The target is a zinc-ribbon 15 domain-containing protein, possibly just one domain of it.

Target sequence: MIFIGSIAQGQKDLGFIQTLICKKCGRYSSVSVFMVYTYFSFFFIPLFKWGKKYYAVSNCCQTTFSIPDEIGKAIARGEAVTLREDDLEIVGTSVSYAHCPDCGFLLSSEYTYCPKCGRKL

Starting antibody Fv, numbered sequentially along each chain: VH: EVQLVQSGAEVKKPGASVKVSCKASGYTFTKHDIHWVRQAPGQGLEWIGGIDLEDGITIYRRKFQGRVTMTADTSTSTVYMELSSLRSEDTAVYYCAREEVGALGYWGQGTLVTVSS VL: DVQVTQSPSSLSASVGDRVTITCRSSQSLSRIIGKDYLSWYLHKPGKAPQLLIYEASNRLSGVPDRFSGSGSGTDFTLTISSLQPEDFATYYCMQDLYARFTFGQGTKVEIK

Here is the predicted structure of the unmutated complex.
């Protein structure tokens, strides 16, 4: 069997930095906000993308937090946004994966299988 | 086949505005961001900004903020870049390009904009 | 601000030479996905730029295999293993950081 298509992820750093007390580790630090998307490639040519999601990553402990889509879009538009503690949800725990253990694909909490490699989660 | 076809050359006076069009074909228009890049005579490539055609979100290089506007017409699969308050240093070839995962994979033919008194 | 610096600014080479161009970012490009969004372009006068390499090391379909990209973090390299007559051009790197693209200043590869 010849595999000729693939599922992968891309990211965009939105250039947003906010100082805050890290929800995970309690240190006074900052977060940077990213947009992550899924794309399909055919013969190593990216054809289309979908599934935009927004994340904040702390500088103190490199913890990834998901943020609501509407807040992420506002940041992407350059609007004045202040992230609140309730806007940040930790991605990945000791009992759930942030990234697929087999291929490293960034996971959403609703996935039963990895979209890239098919590993059951 | 992916194609980006731009409008023709423009000659403008300082202080005027220019609007360059970029008509896309051969793919689903809203599934790829479109960016604008220019090259002034004797200079390197300079990114101006981009538009996410799914959300309408625009991001501009800081030095163009306030002078550039990017819009799109999905019914004609066309992106527009308007640059206002033109100066002689805005004389350049302007390219539209389709983003491929953090890279610019398909380019228009370029549009020469000349700003002279 | 983030800058991308290419080296050298120009070079002279003969057909068949191995050519190496470097690109240095002031900040690491890898973040949440573990990929470096740095790309390489070829540009000839009167023509649109042409993408060669994306994600630091991925050769675009249709690009000859004499072109290769390597590097990670802040330091990246484009290598042309055996220069051909059609390869005399100006080469640019470009990074995607802060949802903004930044080109290097360019490297002109001229015939010796």
């Amino acid at each position: 069997m010849i595999f000729i298509g693939s599922i992968a992820q891309g990211q965009k750093d939105l250039g947003f930095i906010q100082t805050l007390i890290c929800k995970k580790c309690g240190r006074y630090s900052s977060v940077s906000v990213f947009m992550v998307y899924t794309y399909f490639s055919f013969f190593f040519i990216p054809l289309f993308k979908w599934g935009k999601k927004y994340y904040a990553v702390s500088n103190c402990c490199q913890t990834t937090f998901s943020i609501p889509d509407e807040i992420g879009k506002a940041i992407a538009r350059g609007e004045a946004v202040t992230l609140r503690e309730d806007d940040l949800e930790i991605v990945g725990t000791s009992v759930s994966y942030a990234h697929c253990p087999d291929c490293g694909f960034l996971l959403s909490s609703e996935y039963t299988y990895c979209p890239k490699c098919g590993r059951k989660l | 086949e992916v194609q980006l076809v731009q409008s023709g050359a423009e000659v403008k006076k300082p202080g005027a505005s220019v609007k360059v069009s970029c008509k896309a074909s051969g793919y689903t228009f809203t599934k790829h961001d479109i960016h604008w890049v220019r090259q002034a005579p004797g200079q390197g490539l300079e990114w101006i900004g981009g538009i996410d055609l799914e959300d309408g979100i625009t991001i501009y290089r800081r030095k163009f903020q306030g002078r550039v506007t990017m819009t799109a017409d999905t019914s004609t699969s066309t992106v527009y870049m308007e640059l206002s308050s033109l100066r002689s240093e805005d004389t350049a070839v302007y390219y539209c390009a389709r983003e491929e995962v953090g890279a610019l994979g398909y380019w228009g033919q370029g549009t020469l904009v000349t700003v002279s008194s | 601000d983030v800058q991308v610096t290419q080296s050298p600014s120009s070079l002279s080479a003969s057909v068949g030479d191995r050519v190496t161009i470097t690109c240095r970012s002031s900040q690491s490009l890898s973040r949440i996905i573990g990929k470096d969004y740095l790309s390489w372009y070829l540009h000839k006068p009167g023509k649109a730029p042409q993408l060669l390499i994306y994600e630091a090391s991925n050769r675009l379909s249709g690009v000859p295999d004499r072109f290769s990209g390597s590097g990670s973090g802040t330091d990246f390299t484009l290598t042309i293993s055996s220069l051909q007559p059609e390869d005399f051009a100006t080469y640019y790197c470009m990074q995607d950081l802060y949802a903004r693209f930044t080109f290097g200043q360019g490297t002109k590869v001229e015939i010796k």

All structures here are predicted, and every change in binding is a computer model's assessment of them rather than a measurement.

The first step is light I33→H, in CDR-L1. The isoleucine rests against target Q9, Q11 and V36, and its backbone forms a hydrogen bond with Q11. The mutation is predicted to impair binding, and the starting design remains the parent, the best design so far on which each step builds. No reliable binding arrangement emerges for the variant, but a flat, polar histidine is plausibly a poor substitute for an aliphatic side chain beside target V36.

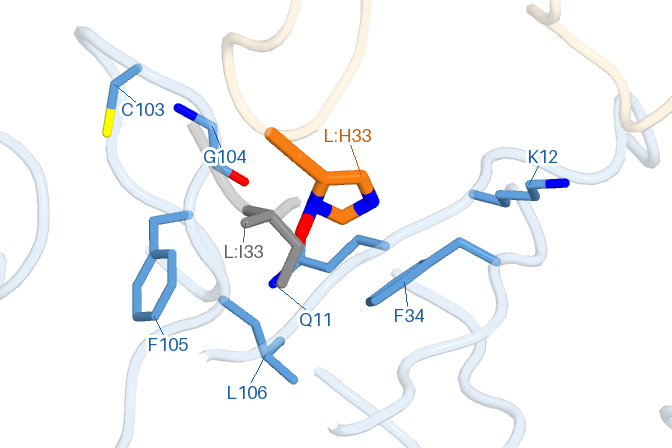
Light I33→H near target Q11, K12, F34 and C103 to L106, with the old side chain in gray, the new one in orange and target residues in blue. Here and below, any dashes link polar atoms that lie close in one sampled model; a bond that most other predictions lack is treated as absent in the text.

Next comes heavy E99→Q, in CDR-H3, where the glutamate forms a salt bridge with target K12. This variant underperforms the parent in silico and is set aside. Its contacts cannot be assigned with confidence. Glutamine has nearly the same shape as glutamate but no charge, which suggests that the attraction to the lysine is what matters here.

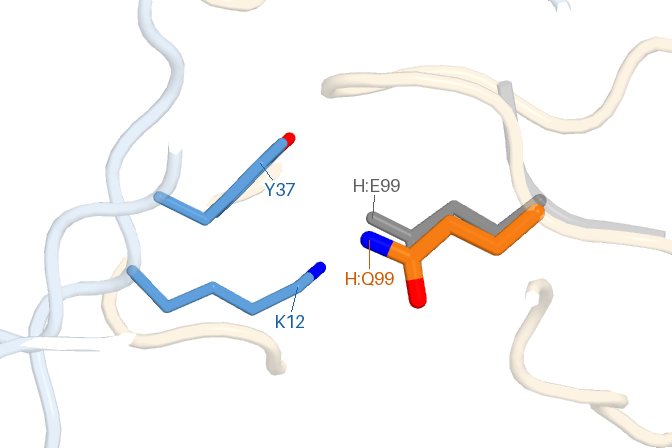
Heavy E99→Q laid onto the parent's pose, with target K12 and Y37.

Heavy E100→L changes the neighboring glutamate, which only grazes target P46. The mutation is predicted to be advantageous, and the variant becomes the parent. The leucine now sits against the ring of P46. A nonpolar side chain probably suits that surface better than a carboxylate, which is costly to shield from water and has no salt bridge here to compensate.

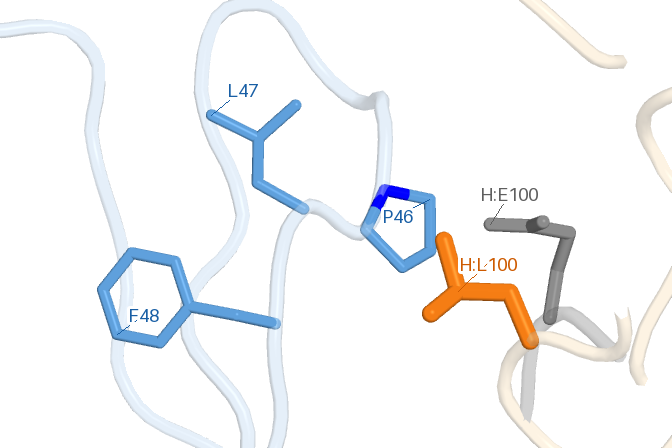
Heavy E100→L beside target P46, L47 and F48.

In CDR-H2, heavy D52→T replaces an aspartate that pairs with target K52, as heavy E54 and D55 also do. The change is predicted to be severely damaging, so the aspartate stays. The model cannot settle on a placement for the variant. Threonine removes a charge and adds a branch close to the backbone, and either could disturb the acidic cluster around the lysine. The neighboring acids apparently cannot make up for it.

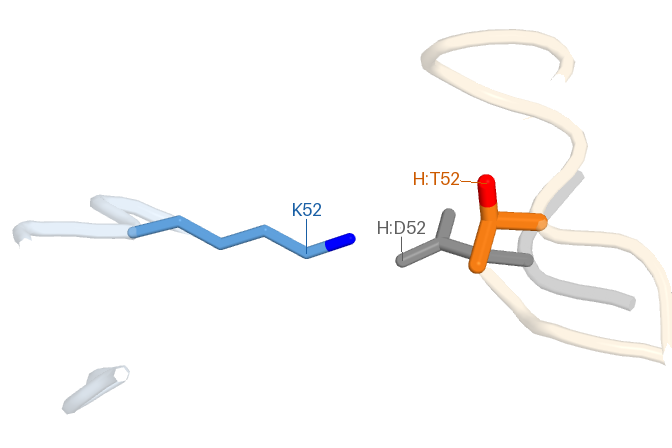
Heavy D52→T with target K52.

Heavy G102→Y puts an aromatic ring at a CDR-H3 position where glycine makes only glancing contact with target K12 and Y37. In silico, the variant underperforms by a wide margin and is dropped. There is no trustworthy structure to show why. The loop may lie too close to the target to accommodate a ring, or it may need a backbone conformation that glycine adopts more easily than other residues.

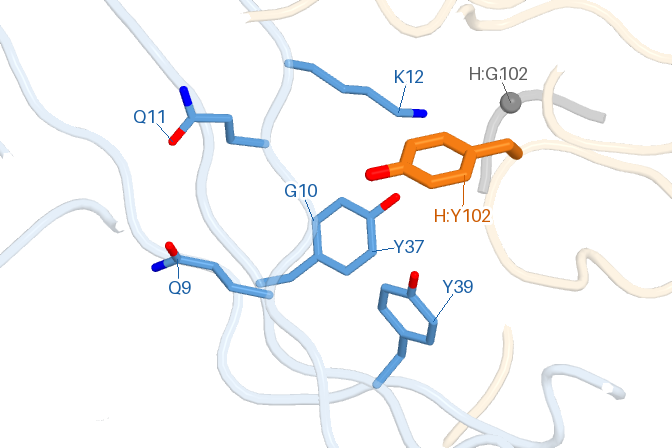
Heavy G102→Y among target Q9, G10, Q11, K12, Y37 and Y39.

The next step, light I32→N, is in CDR-L1. The isoleucine lies against target Q11, F34, Y55 and V57, with a hydrogen bond from its backbone to Q11. Asparagine is predicted to impair binding greatly, and the parent is unchanged. Although the variant's contacts are uncertain, the likely cost is that a polar amide faces a largely hydrophobic patch, where it would give up water and gain little in return.

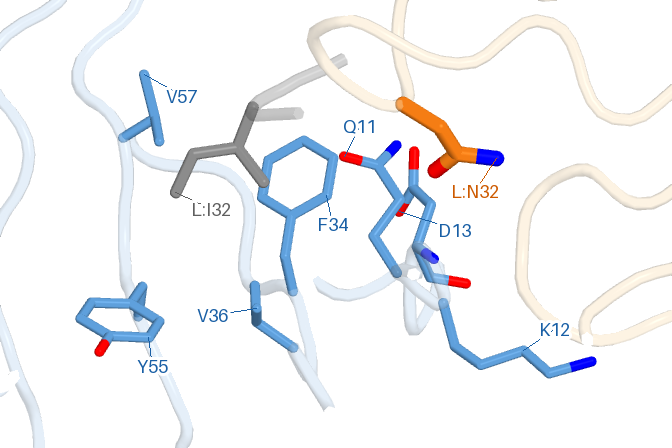
Light I32→N laid onto the parent's pose, with target Q11, K12, D13, F34, V36, Y55 and V57.

Further along that loop is light Y37→S. The tyrosine covers target G10 and Q11 and forms a hydrogen bond with the Q11 backbone. This mutation is predicted to be highly damaging and is not kept. The complex is not modelled with confidence. Serine retains a hydroxyl, but it is presumably too short to reach the same backbone partner, and it offers nothing to replace the ring lying over the target strand.

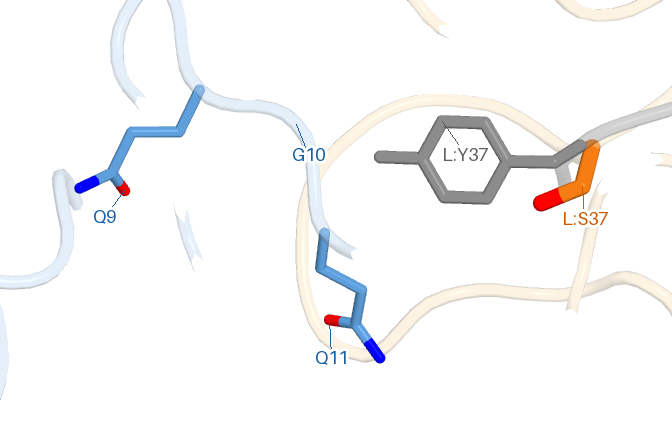
Light Y37→S next to target Q9, G10 and Q11.

Light E55→Y alters a CDR-L2 glutamate that is hydrogen bonded to target Y39. The variant falls far short of the parent in silico, so the glutamate is retained. With no dependable picture of the new interface, the explanation is tentative: a bulky ring may crowd the site while removing a carboxylate well suited to accepting a hydrogen bond from the target tyrosine.

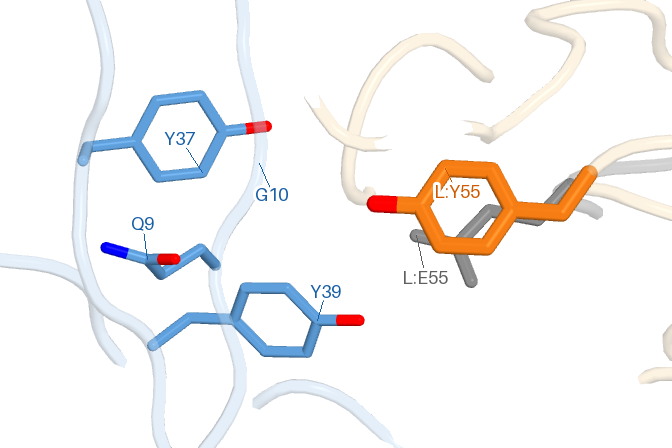
Light E55→Y with target Q9, G10, Y37 and Y39.

Light I32→F returns to the isoleucine that touches target Q11, F34, Y55 and V57. The mutation is predicted to improve binding and is carried forward alongside heavy L100. Phenylalanine keeps the contacts with target F34, Y55 and V57 and extends to V36, T64 and L106, although those with Q11 drop away. Elsewhere, heavy D55 comes up against target K73 and forms a salt bridge with it. Better coverage of the hydrophobic patch is a reasonable explanation, consistent with the asparagine result, though the distant salt bridge may contribute too.

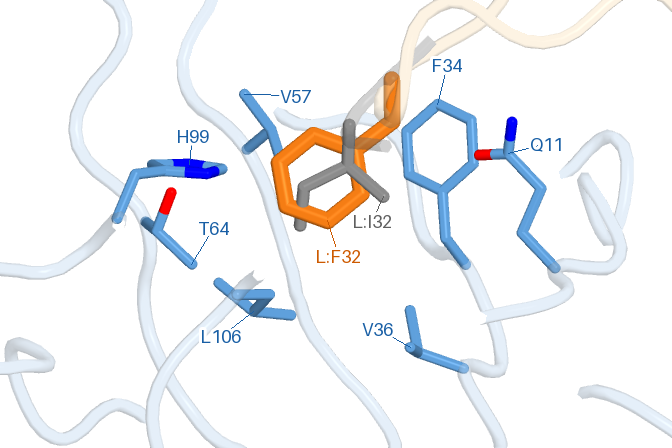
Light I32→F among target Q11, F34, V36, V57, T64, H99 and L106.

Heavy G56→D adds an acid to CDR-H2, at a glycine with no consistent contact with the target. The variant outperforms the parent in silico and takes its place. The backbones of heavy D56 and its neighbor D55 both gain hydrogen bonds to target R77, which lies on a helix. Since these bonds come from the main chain, the aspartate may act indirectly by favoring a suitable loop shape. Its charge may also complement this basic part of the target.

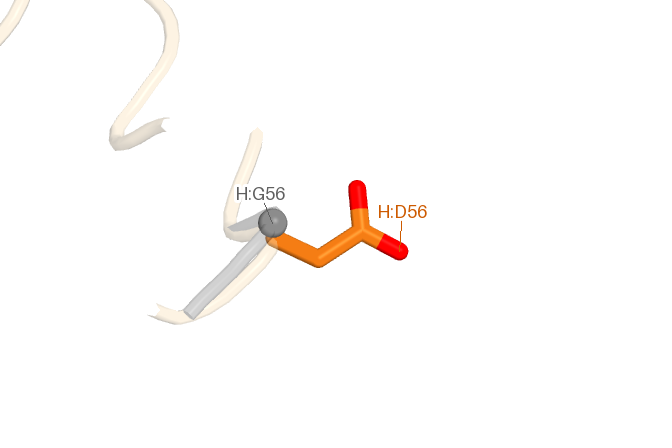
Heavy G56→D, with no target residue near enough to be drawn.

In CDR-L3, light F101→R replaces a phenylalanine that just brushes target K12. The mutation is predicted to be tolerated, with no clear gain, and is not adopted. The arginine brings its positive charge close to that lysine. Heavy E99 switches its salt bridge from target K12 to K49, while light D96 and R31 lose their close fit against target K12 and D13, respectively. Meanwhile, the heavy V101 backbone gains a hydrogen bond to target Y37, and light Y37 settles against target G10. These gains and losses may roughly cancel.

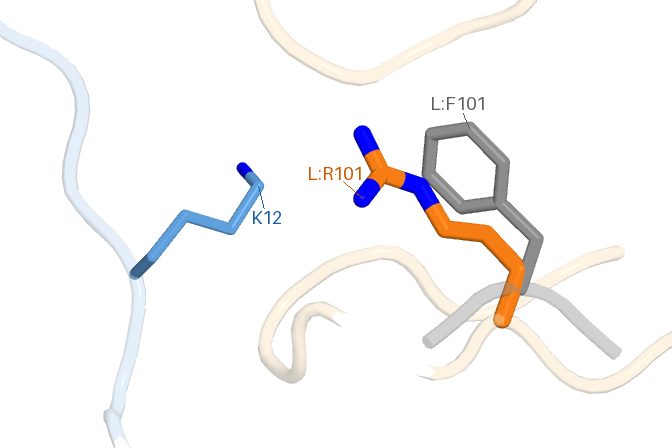
Light F101→R beside target K12.

Heavy T58→R changes a CDR-H2 threonine that has no persistent partner on the target. Predicted binding is essentially unchanged, and the parent keeps its threonine. The arginine finds no lasting partner either, so this side chain probably lies outside the working interface, where its size and charge count for little.

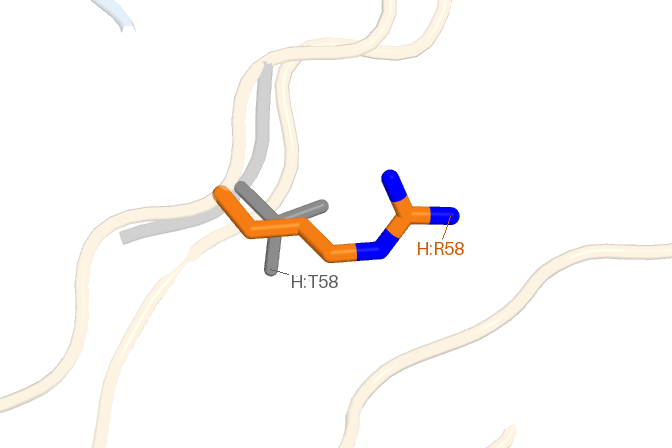
Heavy T58→R, with no target residue within drawing distance.

Light F32→L exchanges the ring that contacts target F34, V36, Y55, V57, T64 and L106 for an aliphatic side chain. The variant performs on a par with the parent in silico, and phenylalanine stays. Leucine holds on to target F34, Y55, V57 and L106 but misses V36 and T64. Nearby, light R31 loses its contacts with target D13 and F34, whereas light Y37 meets target G10 and light Y98 forms a main-chain hydrogen bond with target D13. Aromaticity thus seems unnecessary at light position 32. A hydrophobic side chain of suitable shape may be enough: leucine and phenylalanine both reach target L106, which isoleucine does not.

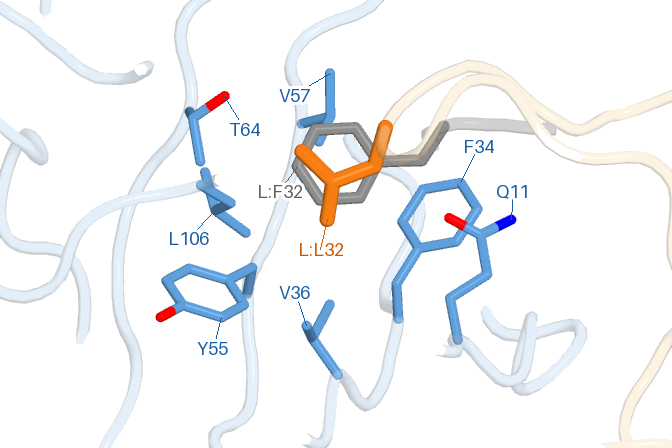
Light F32→L with target Q11, F34, V36, Y55, V57, T64 and L106.

Light R31→S shortens the CDR-L1 residue that forms a salt bridge with target D13 and lies along D13 and F34. The mutation is predicted to be damaging, and the arginine is kept. Serine instead touches target Q11 and forms a hydrogen bond with it. Packing is lost between light F32 and target Y55, light I33 and target V36, and light D96 and target K12. New contacts link heavy E99 to target K49, heavy V101 to target Y37, and light I33 to target G10, but they apparently do not compensate. The arginine probably supplies both a charge pair and support for its hydrophobic neighbors.

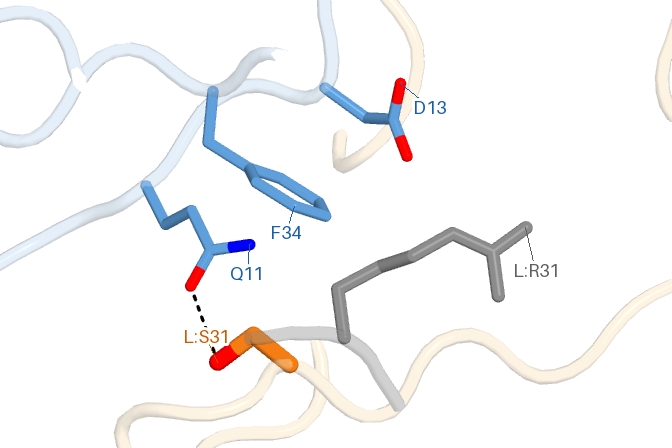
Light R31→S near target Q11, D13 and F34.

The best design overall is heavy E100→L / heavy G56→D / light I32→F. It far outperforms the starting design in silico, and its interface is predicted with confidence.

Its sequence is: VH: EVQLVQSGAEVKKPGASVKVSCKASGYTFTKHDIHWVRQAPGQGLEWIGGIDLEDDITIYRRKFQGRVTMTADTSTSTVYMELSSLRSEDTAVYYCARELVGALGYWGQGTLVTVSS VL: DVQVTQSPSSLSASVGDRVTITCRSSQSLSRFIGKDYLSWYLHKPGKAPQLLIYEASNRLSGVPDRFSGSGSGTDFTLTISSLQPEDFATYYCMQDLYARFTFGQGTKVEIK

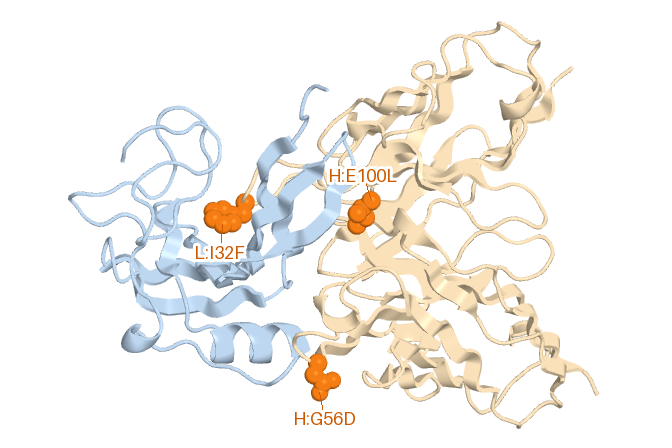
The whole final complex, with the target in pale blue, the binder in pale orange, and the side chains of heavy D56, heavy L100 and light F32 as orange spheres.

Against this target, the predictions favor a binder that combines hydrophobic packing with well-placed charges. CDR-L1 carries much of the packing. Light position 32 does best with phenylalanine or leucine on the patch around target F34, Y55, V57 and L106, while light I33 and Y37 provide an aliphatic side chain and an aromatic ring along the target strand containing Q11. In CDR-H3, nonpolar heavy L100 and V101 cover target P46, although V101 itself is not varied here.

For charge, the predictions favor acids facing the target's lysines, notably heavy E99 at target K12 and heavy D52 at target K52, and an arginine at light position 31 facing target D13. They also favor aspartate at heavy position 56, near target R77, and glutamate at light position 55 for the hydrogen bond to target Y39. Arginine at heavy position 58 or light position 101 brings no predicted benefit. The changes to avoid are removing those charge pairs, placing polar residues at light positions 32 or 33, shortening light Y37, and introducing a bulky ring at heavy G102 or light E55.